A site that mixes arginine and lysine with aromatic rings, aliphatic carbon and glycine backbone poses an awkward chemical problem: a binder has to accommodate charged and greasy groups lying side by side. That is the surface offered here by a DUF1273 domain-containing protein from Oscillospiraceae, and the binder is a 75-residue helical miniprotein. All the structures and binding effects below come from computational prediction, not from laboratory measurement.

Target sequence: MQEKGCTFFGHRDSPPSIRPQLKALLMELVERQGVTTFYVGNHGAFDAMAAGVLRELKLLYPEISYTVVLAYMPRRPEDGGPHTMLPEGVEKVPKRYAICWRNRWMLGHADYVVTYVAHSWGGAARFANEARKQGKTVYNLWREE

Starting binder: GEPKKELLFEADQFLNQLDHDLSVLEPGSPEYLRKRQAKRDITALDREVARKFENGTMTDAEFQAARKLYKRLAQ

This is the structural model for those sequences.
């Protein structure tokens, strides 16, 4: 069976109140859609929240894996940790564009994209739109009302 | 609205770069302090541009001034 991947794009200031919905969604992706592989960034509140939820899910579902995908070389090796990686080619990209390179790498390795996008501008909105354009299955956690 | 969205996108990417730089620079060093101030200034600019973009109230002159300020801060 082909492994199914999931990645995350959310606004820098995503509220902590969405965490229960995020957890419920990721559990459904594991249990009902067969997602086994998660790629998460390390910038902003949404990434931190997703990483925290994935640590909890790893305890519930030992068969899943998650990787924190870095855009920059960590200052110390231990700051990267055992679940981290640098995408191919990112070291040759100017620093200003490294996050975009990392995001494109994650998107290219995902079938499902979980987002928190509350407005039409910014990096999260840009990559959520790109995910839809590529035919990925996108779940946005922001709701009016 | 697309030039304003591009400015907001570029600001978001630069804020991510600044967060990384600040995590590896020695706190209190001249470069750290310079980048910490740049982060504050870009954040304020981003908020103002986003607010006026959302409300439809940003004039062309205000946008050009914001773009010029961003370029200076992003050096």
């Amino acid at each position: 069976m082909q492994e199914k991947g999931c990645t995350f794009f959310g606004h820098r200031d995503s509220p902590p109140s969405i965490r229960p919905q995020l957890k419920a969604l990721l559990m459904e992706l594991v249990e009902r859609q067969g997602v086994t592989t998660f790629y998460v960034g390390n910038h902003g509140a949404f990434d931190a929240m997703a990483a925290g939820v994935l640590r909890e899910l790893k305890l519930l579902y030992p068969e899943i894996s998650y990787t924190v995908v870095l855009a920059y070389m960590p200052r110390r090796p231990e700051d990267g940790g055992p679940h981290t990686m640098l995408p191919e080619g990112v070291e040759k990209v100017p620093k200003r564009y490294a996050i975009c390179w990392r995001n494109r790498w994650m998107l290219g390795h995902a079938d499902y994209v979980v987002t928190y996008v509350a407005h039409s501008w910014g990096g999260a909105a840009r990559f959520a739109n790109e995910a839809r354009k590529q035919g990925k299955t996108v779940y946005n956690l922001w709701r009016e009302e | 609205g697309e030039p304003k969205k591009e400015l907001l996108f570029e600001a978001d990417q630069f804020l991510n770069q600044l967060d990384h730089d600040l995590s590896v620079l020695e706190p209190g060093s001249p470069e750290y302090l310079r980048k910490r101030q740049a982060k504050r200034d870009i954040t304020a600019l981003d908020r103002e541009v986003a607010r006026k973009f959302e409300n439809g109230t940003m004039t062309d002159a205000e946008f050009q001034a914001a773009r010029k300020l961003y370029k200076r801060l992003a050096q």

At the outset, the binder's first helix makes most of the contacts, running past the target's R12, Y72 and R75, its helical stretch from K95 to C100, and the segment from W121 to R126. The binder's second helix also meets target W121. Each candidate is compared with the parent sequence, meaning the best design up to that point, and every swap is in the binder.

With F53→N, in helix 2, predicted affinity is essentially unchanged. The phenylalanine rests against target W121, whereas the asparagine finds no lasting partner, and binder Q13 picks up a contact with target Y97. The ring appears dispensable, perhaps because other binder residues also cover the tryptophan. The parent sequence keeps F53.

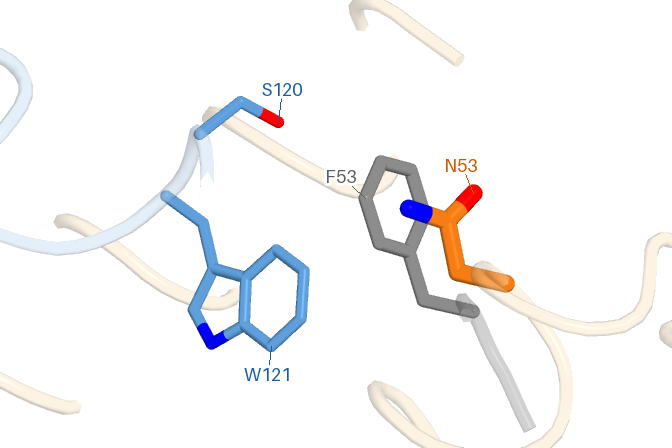
F53→N beside target S120 and W121, with the old side chain in gray, the new one in orange and target residues in blue. Only one of the repeated predictions is pictured each time, with dashes for its possible hydrogen bonds; the discussion ignores those that don't recur across predictions.

D21→P, in helix 1, is computed to be strongly unfavorable. The aspartate forms a salt bridge with target K95, and with proline there the binder cannot be placed reliably. Proline removes the charge and also lacks the backbone NH that a helix needs for hydrogen bonding, so either loss could be responsible.

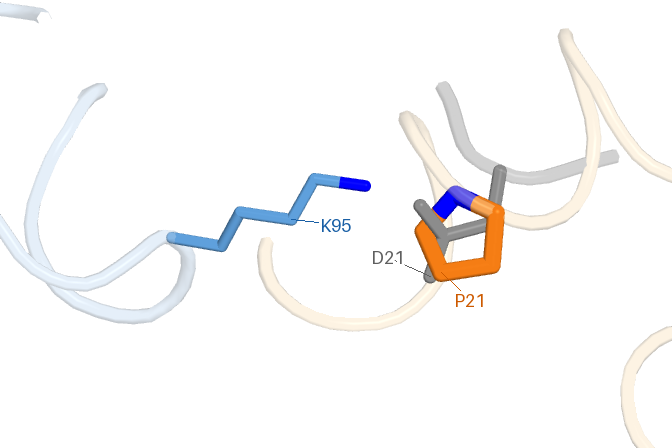
D21→P near target K95, with the variant superimposed on the earlier design's pose.

A turn farther along, V24→E makes predicted affinity fall sharply. Valine lies against target R75, and the glutamate variant has no trustworthy docked arrangement. An acid beside an arginine looks attractive on paper, but arginine also offers a hydrocarbon stem and a flat face, which a compact nonpolar neighbor may suit better.

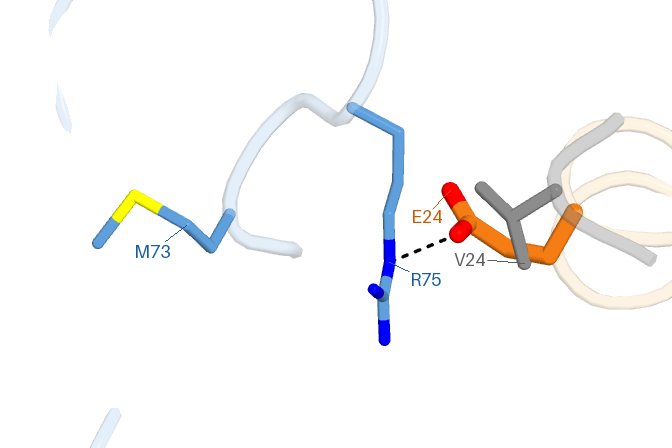
V24→E with target M73 and R75.

L15→A, also in helix 1, leaves the binding prediction about where it was. Leucine only grazes target R12, and alanine makes no consistent contact. The salt bridge from binder D19 to that arginine disappears too, suggesting that neither interaction is essential in this background. The swap is not carried forward.

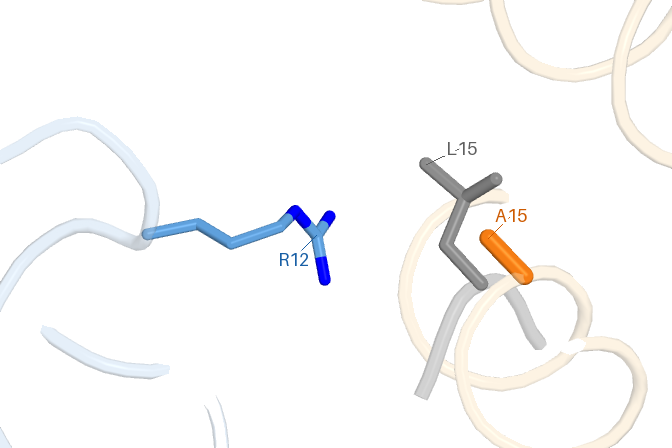
L15→A next to target R12.

At the neighboring position, N16→V is computed to be roughly neutral. Asparagine hydrogen bonds to target R12 and touches I99, while valine gives up that bond and sits against target H43 and I99. Binder L15 also settles onto target R12, and binder Q17 onto target Y72. Added packing plausibly offsets the lost polar interaction, and the parent sequence stays the same.

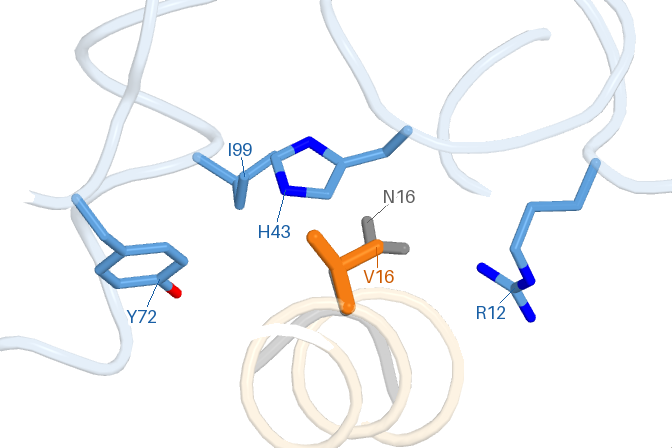
N16→V among target R12, H43, Y72 and I99.

Predicted affinity rises with Q13→M, in the middle of helix 1. Glutamine contacts target C100, whereas methionine reaches both I99 and C100. A flexible, nonpolar side chain probably matches this hydrophobic patch better than an amide, which is costly to strip of water. The gain comes even though binder F14 and the backbone of binder A74 lose their contacts with target R96. This candidate becomes the parent sequence.

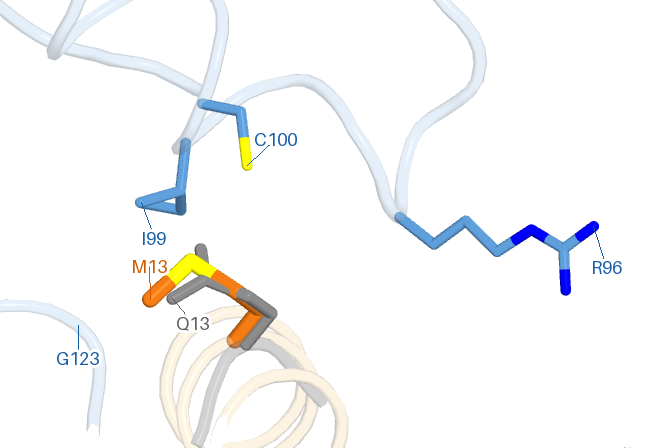
Q13→M with target R96, I99, C100 and G123.

Near the start of helix 1, K5→D is computed to be unfavorable. Lysine brushes target S120 and R126, aspartate makes similarly faint contact with W121 and R126, and binder F14 returns to target R96. These contacts do not explain the decline, though the new acid evidently gains no salt bridge from being near an arginine. K5 stays.

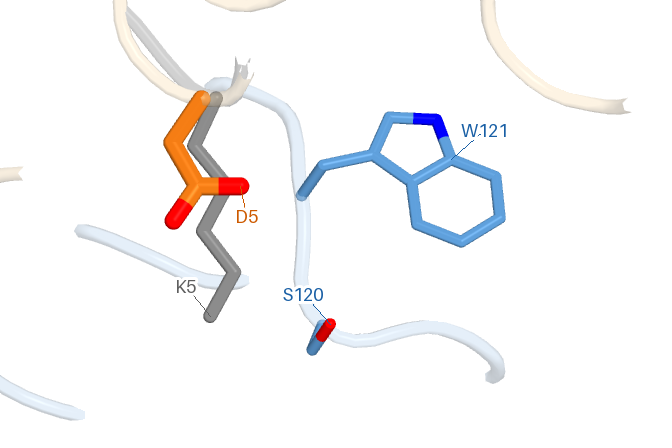
K5→D near target S120 and W121.

L8→Y, one turn into the same helix, brings a large fall in predicted affinity. Leucine nestles against target W121, but the tyrosine variant yields no dependable model of the complex. The longer, rigid ring and its hydroxyl may simply not fit the space that leucine fills, however appealing an aromatic pair might seem.

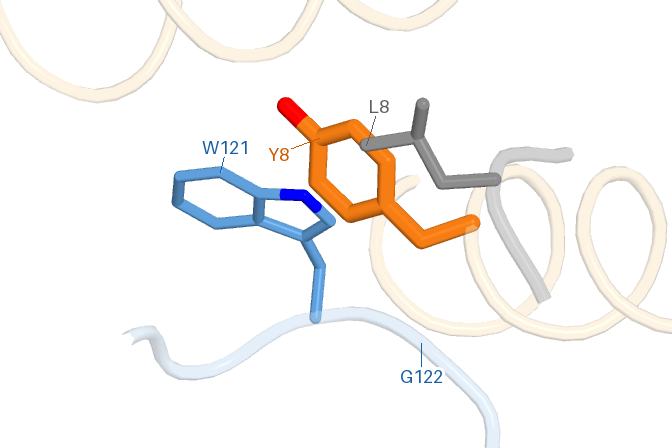
L8→Y beside target W121 and G122.

For D12→V, in helix 1, predicted affinity falls. In the parent sequence, this aspartate forms a salt bridge with target R12 and a hydrogen bond to the backbone of G123. Valine can do neither, and the binder adopts a different pose, with V12 against target Y139 and L141. The move suggests that the aspartate helps set where the helix sits.

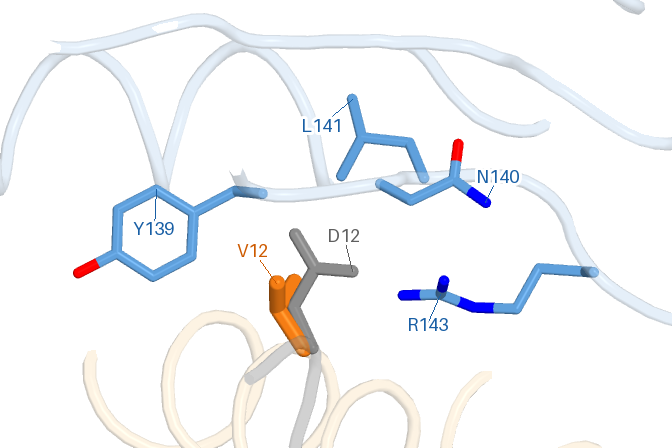
D12→V with target Y139, N140, L141 and R143, the old binder superimposed on the new pose.

D12→W, at the same position, is computed to be much worse than the parent sequence. No convincing pose emerges once the carboxylate that engages target R12 and G123 is gone. Since both a small and a large hydrophobic replacement lose ground, the missing polar interactions are the likely common cause, with tryptophan's bulk perhaps adding to the damage. D12 is retained.

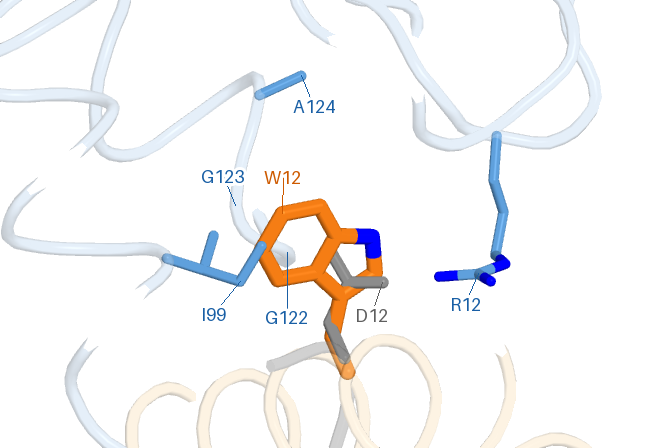
D12→W overlaid on the earlier design's pose, with target R12, I99, G122, G123 and A124.

With M13→Y, predicted affinity falls steeply. Methionine lies across target I99 and C100, while the tyrosine variant cannot be positioned with any certainty. Glutamine is tolerated here and methionine is preferred, and both are unbranched and flexible. The spot therefore seems to reward nonpolar character in a slender shape, with little room for a broad ring.

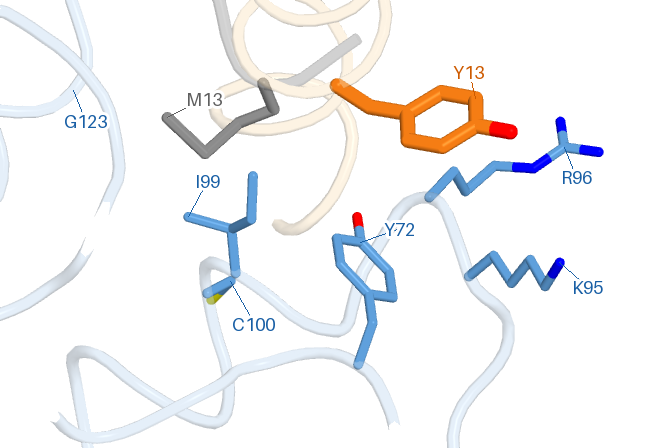
M13→Y amid target Y72, K95, R96, I99, C100 and G123.

The helix 1 swap F9→D is computed to be highly unfavorable. Phenylalanine fits among target C100, G123, R126 and F127, and its replacement leaves the binding mode unresolved. Aspartate might in principle pair with R126, but it is too short to cover the same surface and would probably put a charge in a partly buried setting.

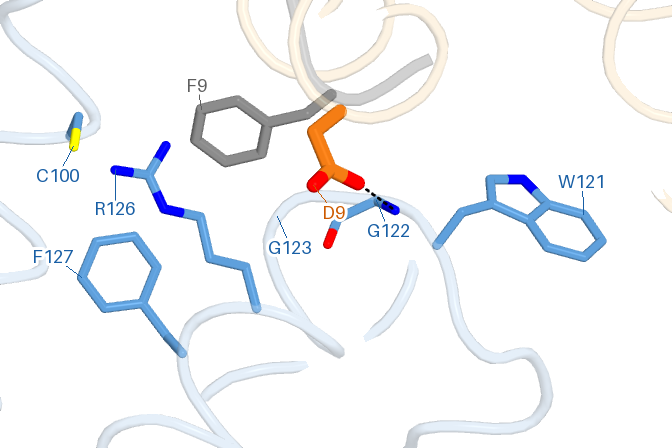
F9→D with target C100, W121, G122, G123, R126 and F127.

Back in the middle of that helix, N16→D raises predicted affinity. The hydrogen bond to target R12 becomes a salt bridge, the contacts with H43 and I99 persist, and binder L15 now leans on R12 as well. Aspartate has nearly the shape of asparagine, so it likely adds charge attraction without sacrificing fit, whereas valine earlier traded one kind of contact for another. D16 joins M13 in the parent sequence.

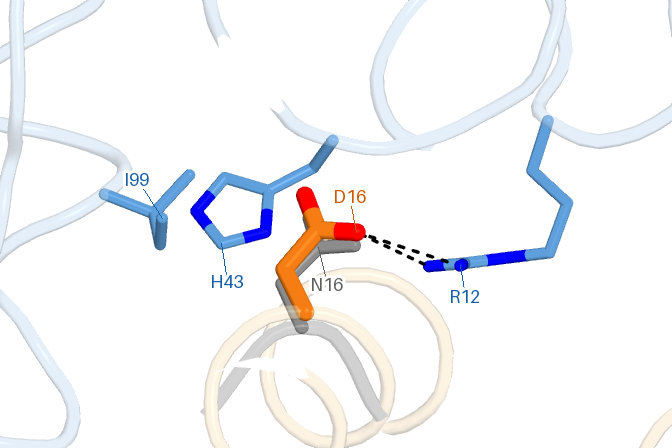
N16→D with target R12, H43 and I99.

In helix 2, D46→I is computed to be favorable. The aspartate has no stable contact with the target, but isoleucine presses against W121, and binder E54 gains a hydrogen bond to that tryptophan. An indole offers a broad nonpolar surface plus an NH donor, and the binder now appears to make better use of both. I46 is carried forward in the parent sequence.

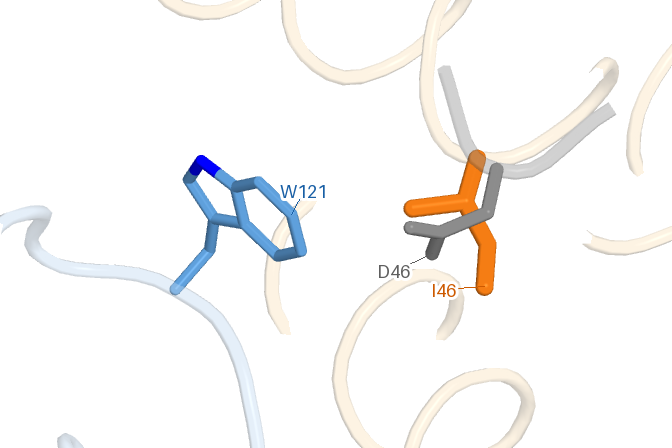
D46→I beside target W121.

F53→R makes no appreciable difference to predicted affinity. The ring's contact with target W121 gives way to a hydrogen bond from arginine to target S120. Meanwhile binder K5 loses touch with S120, and binder E54 loses its hydrogen bond to W121. Gains and losses may cancel, and together with the asparagine result this points to a tolerant position. F53 remains.

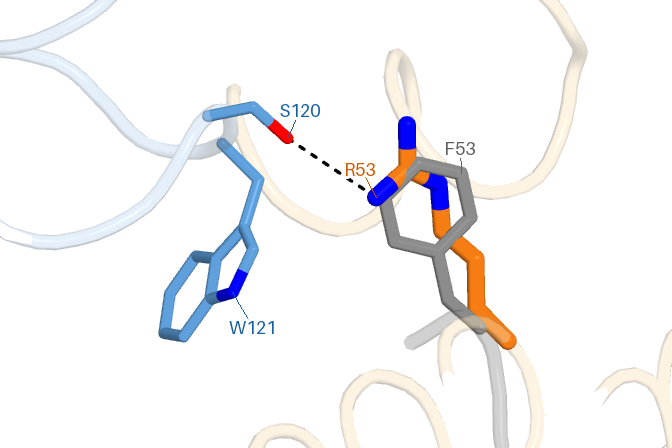
F53→R with target S120 and W121.

Predicted affinity holds steady with F14→H, in helix 1. Neither the phenylalanine in the current parent sequence nor the histidine keeps a persistent contact with the target, so there is presumably little at the interface for the swap to alter. It is not adopted.

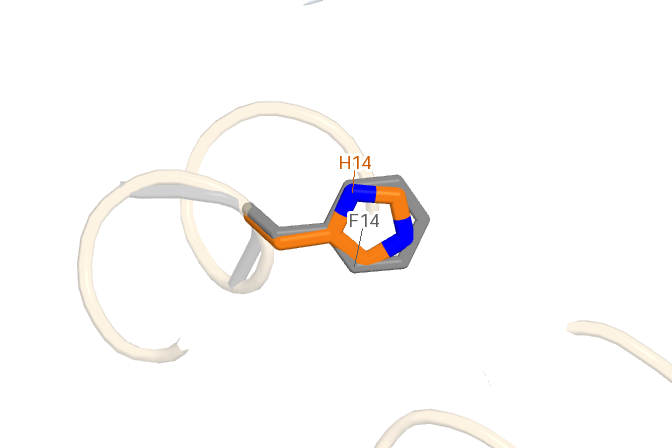
F14→H, with no target residue near enough to be drawn.

The best design overall is Q13→M + N16→D + D46→I. Its predicted affinity is far above that of the starting binder, and its interface is modelled with confidence.

Final binder: GEPKKELLFEADMFLDQLDHDLSVLEPGSPEYLRKRQAKRDITALIREVARKFENGTMTDAEFQAARKLYKRLAQ

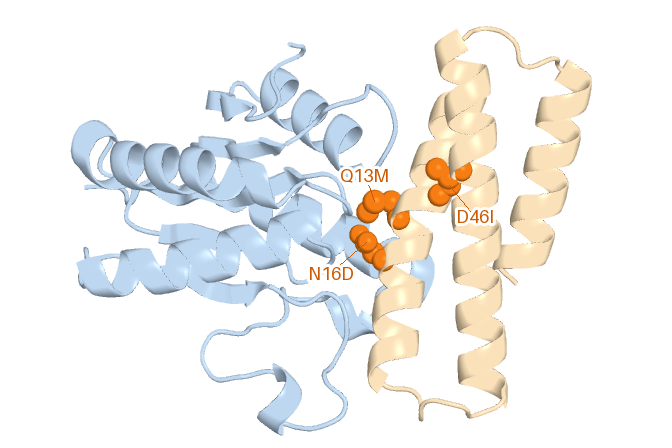
The whole final complex, with the target in pale blue, the binder in pale orange and the side chains that differ from the start as orange spheres.

Against this target, the predictions favor a helix that combines closely fitted nonpolar side chains with well-placed acids. On the binder, that means phenylalanine at 9 for the surface around target C100 and F127, flexible methionine at 13 for target I99 and C100, and compact valine at 24 against target R75. Target W121 is best served by aliphatic partners, leucine at 8 and isoleucine at 46, with binder E54 supplying a hydrogen bond. The favored acids are aspartate at 12 for the backbone of target G123 and aspartate at 16 for target R12. Aspartate at 21 pairs with target K95, although a proline swap cannot isolate the value of its charge. Binder E6 and D19 add salt bridges to target R126 and R12, respectively, but neither is varied directly.

Binder positions 14, 15 and 53 tolerate the replacements tried. The predictions argue against proline within the first helix, tyrosine at 8 or 13, hydrophobic residues at 12, and acids at 5, 9 or 24. Although the site is rich in positive charge, an added acid is computed to help only at 16, where a side chain of nearly the same shape already reaches an arginine.